The binder covers a mostly helical surface on a putative TetR-family transcriptional regulator from Mycobacteroides abscessus. Two stretches of the target chain bring together leucines, valines, isoleucines and alanines in a nonpolar patch, bordered by charged side chains.

Target sequence: MDDLLKAVCVEIQRRRAAEWAKLLNPVTTGSDVAADELATILARYVSDSCNAHSVTGKLARAHHALMVIAQHRPVLHLSLAEENREHVRLLREALQRMKASASHLDAVLVSKYLTGAVAEQLAIPDAGLAPQADITALLAALT

Starting design, a three-helix minibinder of 64 residues: MSDSEKKIKKKLEKLVERADKSEKGEEILLDFLDGVLRAAMPDDEKAEEYFEDLIKRARKALKK

Predicted complex (target, then binder):
Amino acid sequence: MDDLLKAVCVEIQRRRAAEWAKLLNPVTTGSDVAADELATILARYVSDSCNAHSVTGKLARAHHALMVIAQHRPVLHLSLAEENREHVRLLREALQRMKASASHLDAVLVSKYLTGAVAEQLAIPDAGLAPQADITALLAALT
Amino acid sequence: MSDSEKKIKKKLEKLVERADKSEKGEEILLDFLDGVLRAAMPDDEKAEEYFEDLIKRARKALKK
Repeated sequence: MDDLLKAVCVEIQRRRAAEWAKLLNPVTTGSDVAADELATILARYVSDSCNAHSVTGKLARAHHALMVIAQHRPVLHLSLAEENREHVRLLREALQRMKASASHLDAVLVSKYLTGAVAEQLAIPDAGLAPQADITALLAALT
Repeated sequence: MSDSEKKIKKKLEKLVERADKSEKGEEILLDFLDGVLRAAMPDDEKAEEYFEDLIKRARKALKK
């Protein structure tokens, strides 16, 4: 089972990394970005993650399941920690297009919000989440 | 890497290659991987048996 779970985890992570790279490519390769523009991109990710029929939504559910399984299977800890560090690094690069002085901590906070918002929507679809407004407020606080 | 791990990786890689050539292949692949992850989750039936046993024990302790 652990060998199978490791292989599955790596494939999920490969596809999630490709999605994040594609999502943030316009921000990281373009000119400086406004906070509301970045908030729109990130809010779309949260909304897409809540669509059970989309690839983004299927990958989000798989990631959530892997995190639960990891509580009982230490074999997954290194891979998930590496994915988290890469996610934070990529988010910092995007935040630096909004604010050049964006810190590691800024990226961690945005990453934690996105992860929590998706997890809440997967578990409680009618919780009244307002990702556009929440992310806009978060990014405004960073400026 | 163990022989078991190498064999599993080869099978998954072949499945991934087939999925990437199909219009709906990624959706089918992710549904299959979801099934694997669900099989690794705690057994719901054992959880119910455990809960029922705990209820019986708690009732006895509280009647003291």

All structures here are predicted, and every gain or loss in binding is a model's assessment of them rather than a measurement. Each variant alters the baseline, the best binder design so far.

E26K+L37A alters the binder's second helix, where Glu26 forms a salt bridge with target Arg15 and touches Val55, and Leu37 nestles among target Val8, Ala62, Ala65, Leu66 and Ile69. The calculation disfavors the variant. No reliable bound arrangement emerges, which could reflect the charge reversal, the lost nonpolar bulk, or both.

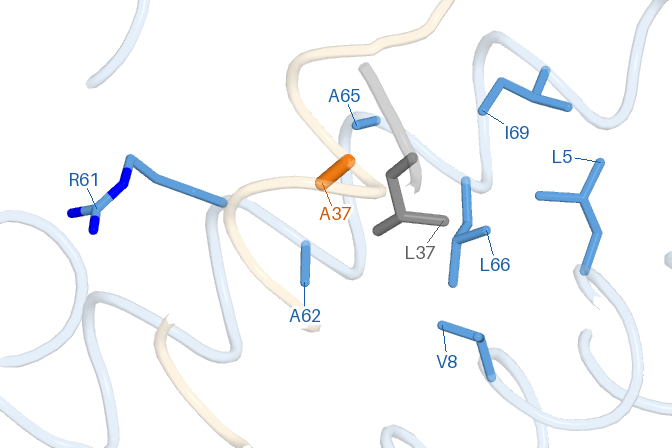
L37A near target Val8, Ala62, Ala65, Leu66 and Ile69, with the old side chain gray, the new one orange and target residues blue. Each close-up shows one of several predicted models, with close polar atoms joined by dashes; a bond that most other predictions lack is treated as absent in the text.

E26A+E27A+L29I replaces Glu26 and two neighbors: Glu27, which grazes target His53 and Lys58, and Leu29, which just reaches target Arg15. This is a poorer predicted binder, with no dependable placement. Removing two acids beside positive target residues may contribute, though the isoleucine's effect cannot be separated.

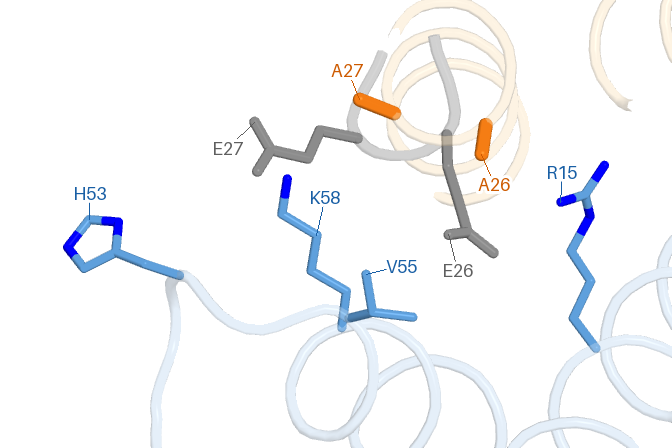
E26A and E27A beside target Arg15, His53, Val55 and Lys58.

D34E lengthens Asp34, a second-helix residue without a steady target partner. The calculation is indifferent, and the baseline stays. Glu34 reaches target Arg61, but an exposed salt bridge may offer little over interactions with water.

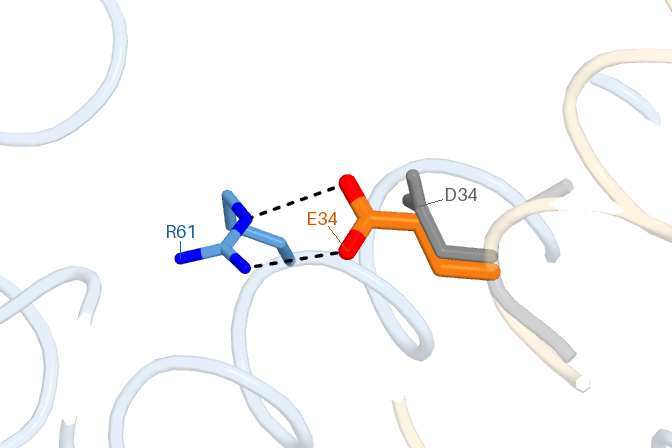
D34E with target Arg61.

L33Q puts an amide in place of Leu33, which rests against target Val8 and Ile12 from the second helix. The change is disfavored by the calculation. The complex becomes uncertain, probably because these nonpolar side chains offer glutamine no hydrogen bonds.

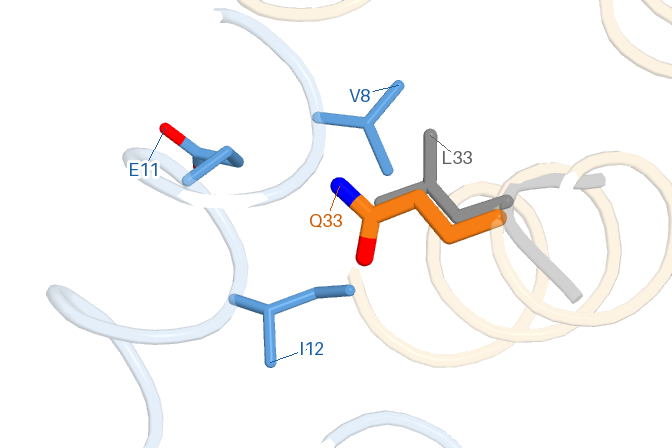
L33Q facing target Val8, Glu11 and Ile12.

E5L replaces Glu5 of the first helix, which pairs with target Lys6 but also lies against the like-charged Asp3. Predicted binding is about the same, and the change is not kept. Leu5 touches target Met1; relief of repulsion may offset the lost salt bridge.

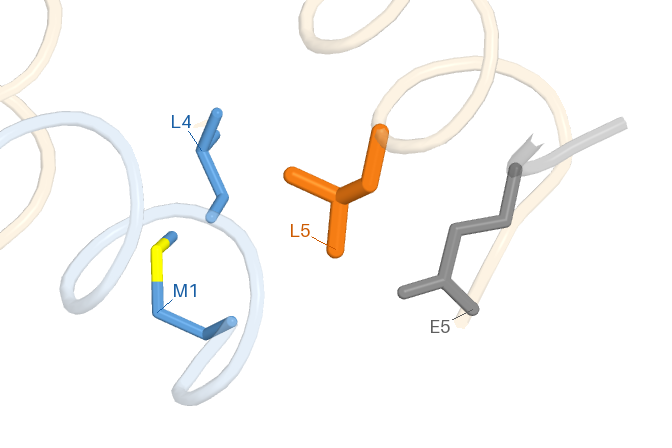
E5L near target Met1 and Leu4, with the old binder superimposed on the new pose.

In L30A+D31E, both positions are on the second helix: Leu30 contacts target Val55, Lys58 and Leu59, and Asp31 pairs with that lysine. The variant is a poorer predicted binder and cannot be placed with confidence. Lost leucine packing is a plausible cause, although the longer acid could also matter.

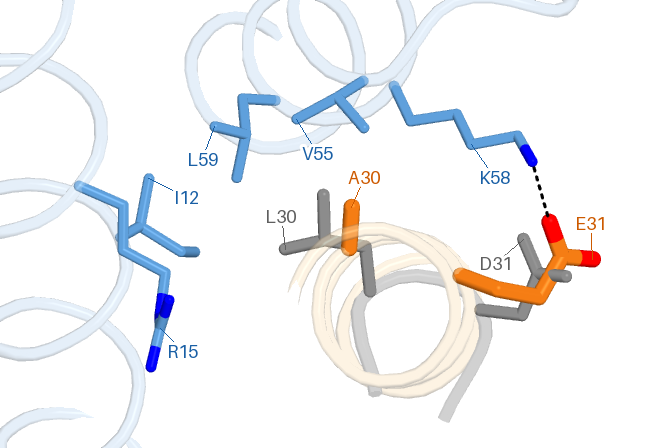
L30A and D31E near target Val55, Lys58 and Leu59.

L33M exchanges the branched leucine on target Val8 and Ile12 for a longer, flexible side chain. The calculation strongly favors it, and it becomes the baseline. Met33 keeps both contacts and adds target Glu11, suggesting a closer fit that stays nonpolar. Elsewhere, binder Glu5 leaves target Asp3 and Lys6 to hydrogen-bond with the backbone of target Met1.

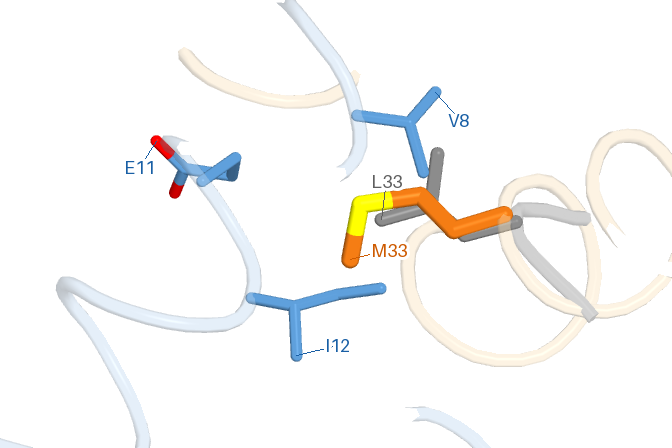
L33M facing target Val8, Glu11 and Ile12.

L12Y+L30I replaces first-helix Leu12, now touching target Ala7 and Val8, along with Leu30 on target Val55, Lys58 and Leu59. The result is a poorer predicted binder. Tyr12 adds target Leu4 and a hydrogen bond to the Ala7 backbone, but binder Ile8 and Lys9 lose Leu4, and Ile30 misses target Leu59. The lost packing may outweigh the additions.

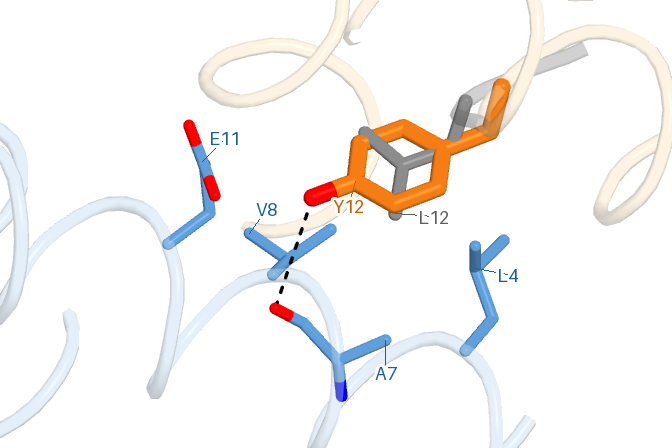
L12Y among target Leu4, Ala7, Val8 and Glu11.

V16R+L37V changes first-helix Val16, which leans on target Glu11, and shortens Leu37 in its nonpolar cluster. The calculation disfavors the pair. Arg16 forms a salt bridge with target Glu11 but approaches the positive Arg14, while Val37 retains only target Leu66. Both repulsion and an underfilled pocket are plausible costs.

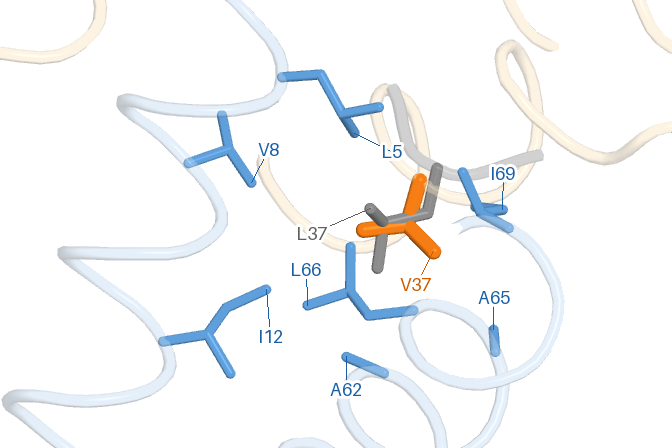
L37V near target Val8, Ala62, Ala65, Leu66 and Ile69.

L30Y introduces an aromatic ring where leucine meets target Val55, Lys58 and Leu59. It yields a poorer predicted binder. Tyr30 keeps those partners and adds target Arg15, yet salt bridges from binder Asp20 to target Arg14 and binder Glu27 to target Lys58 disappear. The ring may be displacing its neighbors.

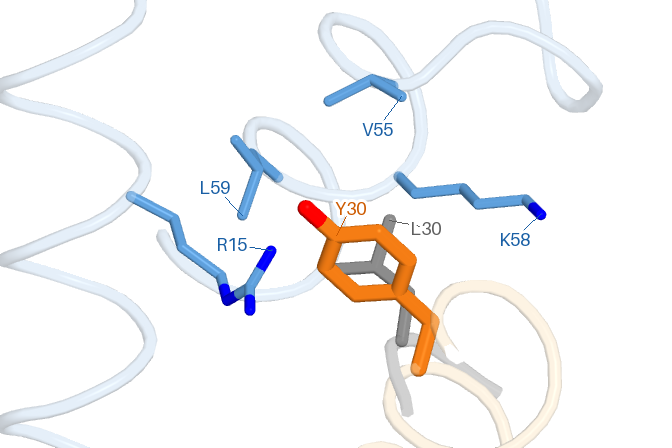
L30Y with target Arg15, Val55, Lys58 and Leu59.

M33E places an acid where methionine contacts target Val8, Glu11 and Ile12. The calculation strongly disfavors it and finds no convincing complex. Burying a charge against nonpolar residues, next to another glutamate, is probably costly.

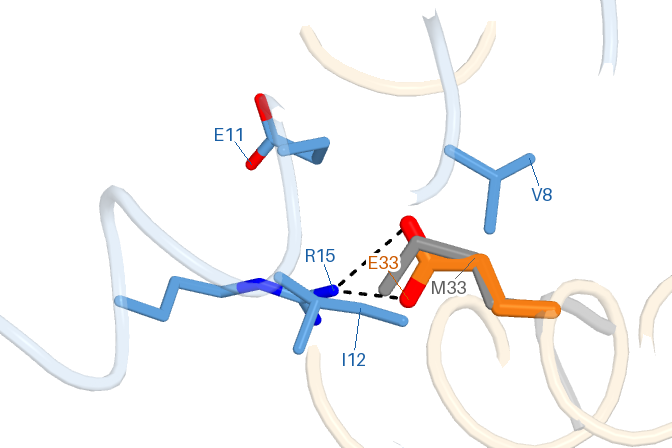
M33E near target Val8, Glu11, Ile12 and Arg15.

L37P substitutes proline for the leucine among target Val8, Ala62, Ala65, Leu66 and Ile69. This is a far poorer predicted binder, lacking a reliable pose. Proline has less reach and no backbone amide hydrogen, so it likely harms both the packing and the helix.

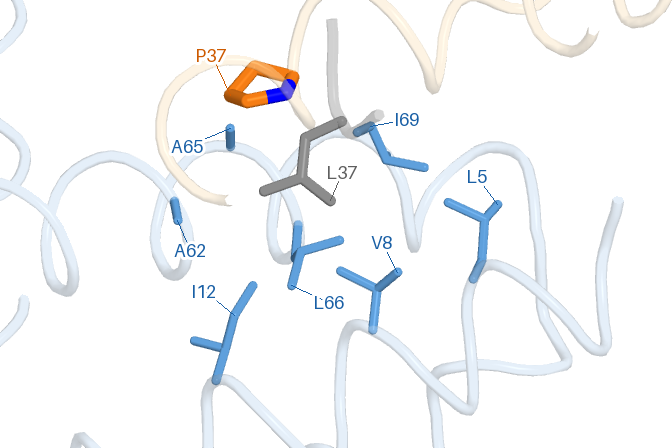
L37P among target Val8, Ala62, Ala65, Leu66 and Ile69.

L29E makes an acid of Leu29, which now lies against target Arg15. The change is heavily disfavored by the calculation, leaving the binding geometry unresolved. Although glutamate could pair with arginine, lost nonpolar contact and the nearby target Glu11 may count for more.

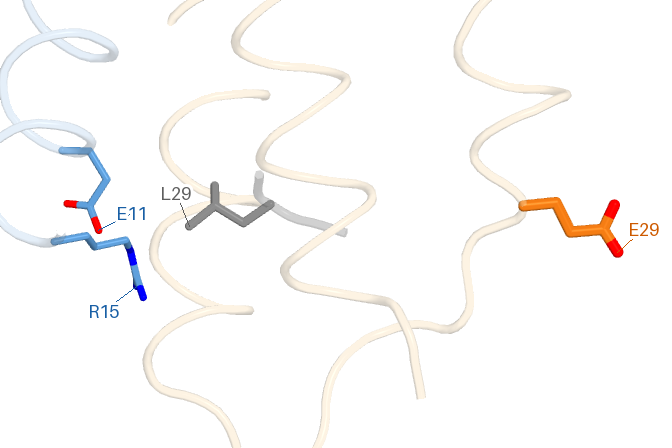
L29E near target Glu11 and Arg15, with the variant superimposed on the earlier design's pose.

L29D+A40I replaces the same leucine and enlarges Ala40, which touches target Leu5 and Ile69 from late in the second helix. A much poorer predicted binder results, with no trustworthy placement. This fits an acid being unsuitable at binder position 29, though crowding by Ile40 may contribute.

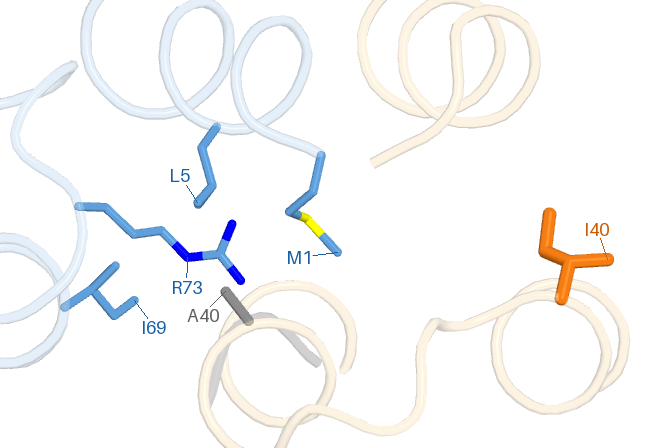
A40I near target Met1, Leu5, Ile69 and Arg73, with the variant overlaid on the earlier design's pose.

I8V+R18A+L30Y trims Ile8, which touches target Leu4, and Arg18, a first-helix residue with no steady partner, while replacing Leu30 on target Val55, Lys58 and Leu59. The calculation disfavors the combination. Val8 of the binder still reaches target Leu4 and Ala18 stays clear, but Tyr30 and binder Glu26 both miss target Val55, a possible source of the penalty.

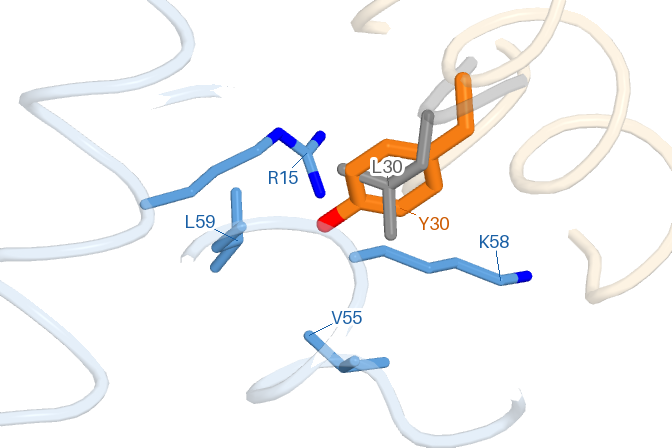
L30Y beside target Arg15, Val55, Lys58 and Leu59.

F51Y adds a hydroxyl to third-helix Phe51, which contacts target Met1. Predicted binding is essentially unchanged, so the baseline stands. Tyr51 makes the same contact, and its hydroxyl apparently finds no target partner.

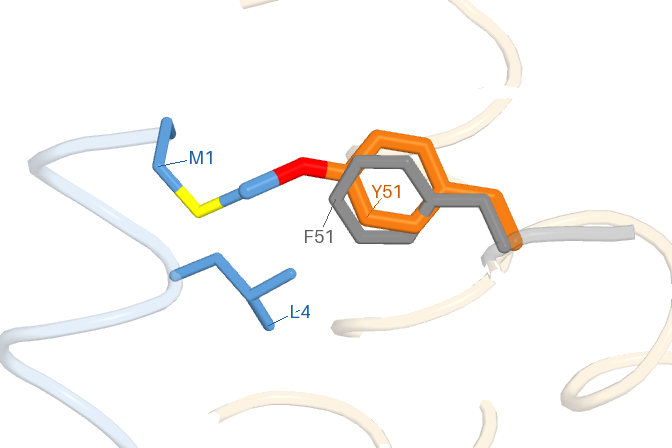
F51Y near target Met1 and Leu4.

E27L+L30Y+D34E alters Glu27, now paired with target Lys58; Leu30, on target Val55, Lys58 and Leu59; and the unpartnered Asp34. The variant is a better predicted binder, and all three changes carry forward. Leu27 lies against target Val55 and Lys58, Tyr30 adds target Arg15, and Glu34 contacts target Ala62 and forms a salt bridge with Arg61. Alone, L30Y is disfavored and D34E is neutral in the starting design, so the leucine or cooperation among the three may explain the gain.

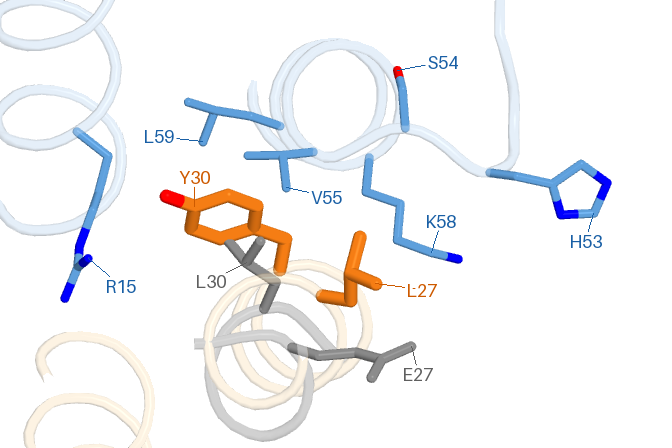
L30Y and E27L with target Arg15, Val55, Lys58 and Leu59.

E5Q+K60E neutralizes Glu5, which touches target Met1 and Leu4 and hydrogen-bonds to the Met1 backbone, and reverses the charge of third-helix Lys60, which has no steady target contact. The calculation favors the pair, and both join the baseline. Gln5 preserves the contacts, Glu60 makes none, and binder Glu26 regains a salt bridge to target Arg15 that the preceding variant lacks. Electrostatics may be responsible, but the contacts do not show which change matters.

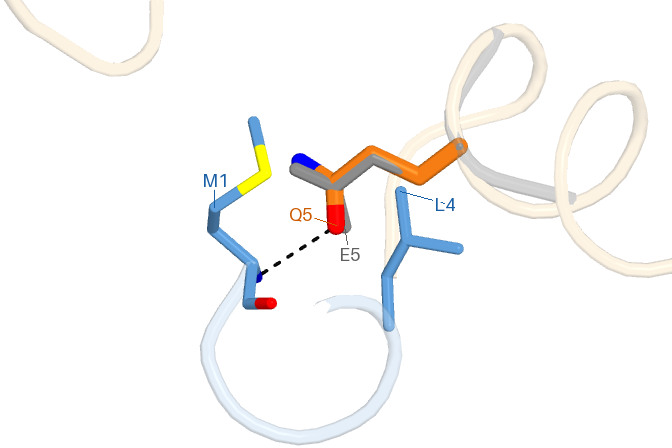
E5Q beside target Met1 and Leu4.

V16S+P42L replaces Val16, resting on target Glu11, and Pro42, a loop residue without a steady partner. This gives a better predicted binder and a new baseline. Ser16 hydrogen-bonds to target Glu11, Arg14 and Arg15, and its backbone also bonds to Arg15, while Leu42 makes no lasting contact. A small hydroxyl group plausibly suits this charged rim, though an effect of the loop change cannot be excluded.

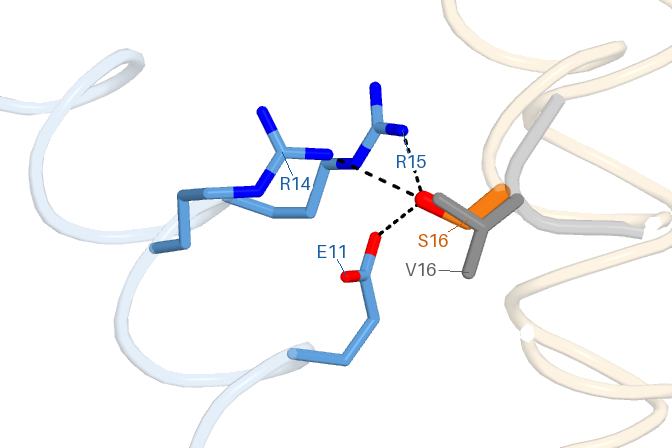
V16S among target Glu11, Arg14 and Arg15.

The best design overall carries E5Q+V16S+E27L+L30Y+L33M+D34E+P42L+K60E. It is a far better predicted binder than the start, with a confidently modelled interface.

Its sequence: MSDSQKKIKKKLEKLSERADKSEKGELILYDFMEGVLRAAMLDDEKAEEYFEDLIKRAREALKK

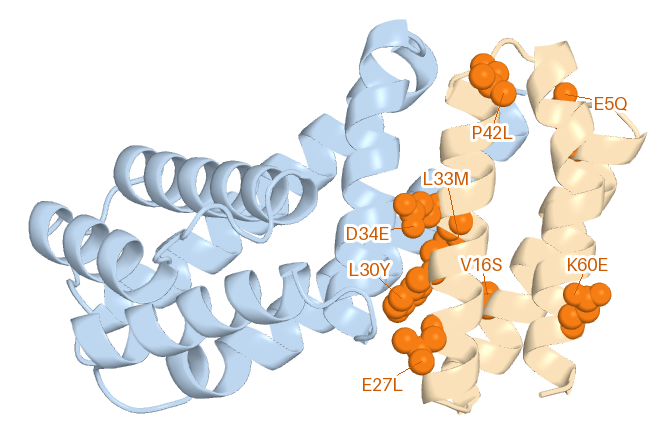
The whole final complex, with the target pale blue, the binder pale orange and side chains that differ from the start as orange spheres.

The predictions favor a binder whose second helix lays nonpolar side chains into the target's central patch. Methionine at position 33, against target Val8 and Ile12, is the one gain traced to a single change. Leucine at 37 covers target Val8, Ala65 and Leu66, and leucine at 29 sits by target Glu11 and Arg15. Position 30 appears to need bulk that reaches target Val55 and Leu59, with tyrosine favored only in the company of binder Leu27 and Glu34.

Around that core, the favored designs offer polar partners: binder Ser16 and Asp20 for target Arg14 and Arg15, Asp31 for target Lys58, Glu34 for target Arg61, and Gln5 for the backbone of target Met1. The calculations argue against glutamine or glutamate at 33, acids at 29 and proline at 37, and, less directly, against smaller side chains at 30 or 37. An added salt bridge or hydrogen bond does not ensure better predicted binding, especially when nonpolar packing is lost alongside it.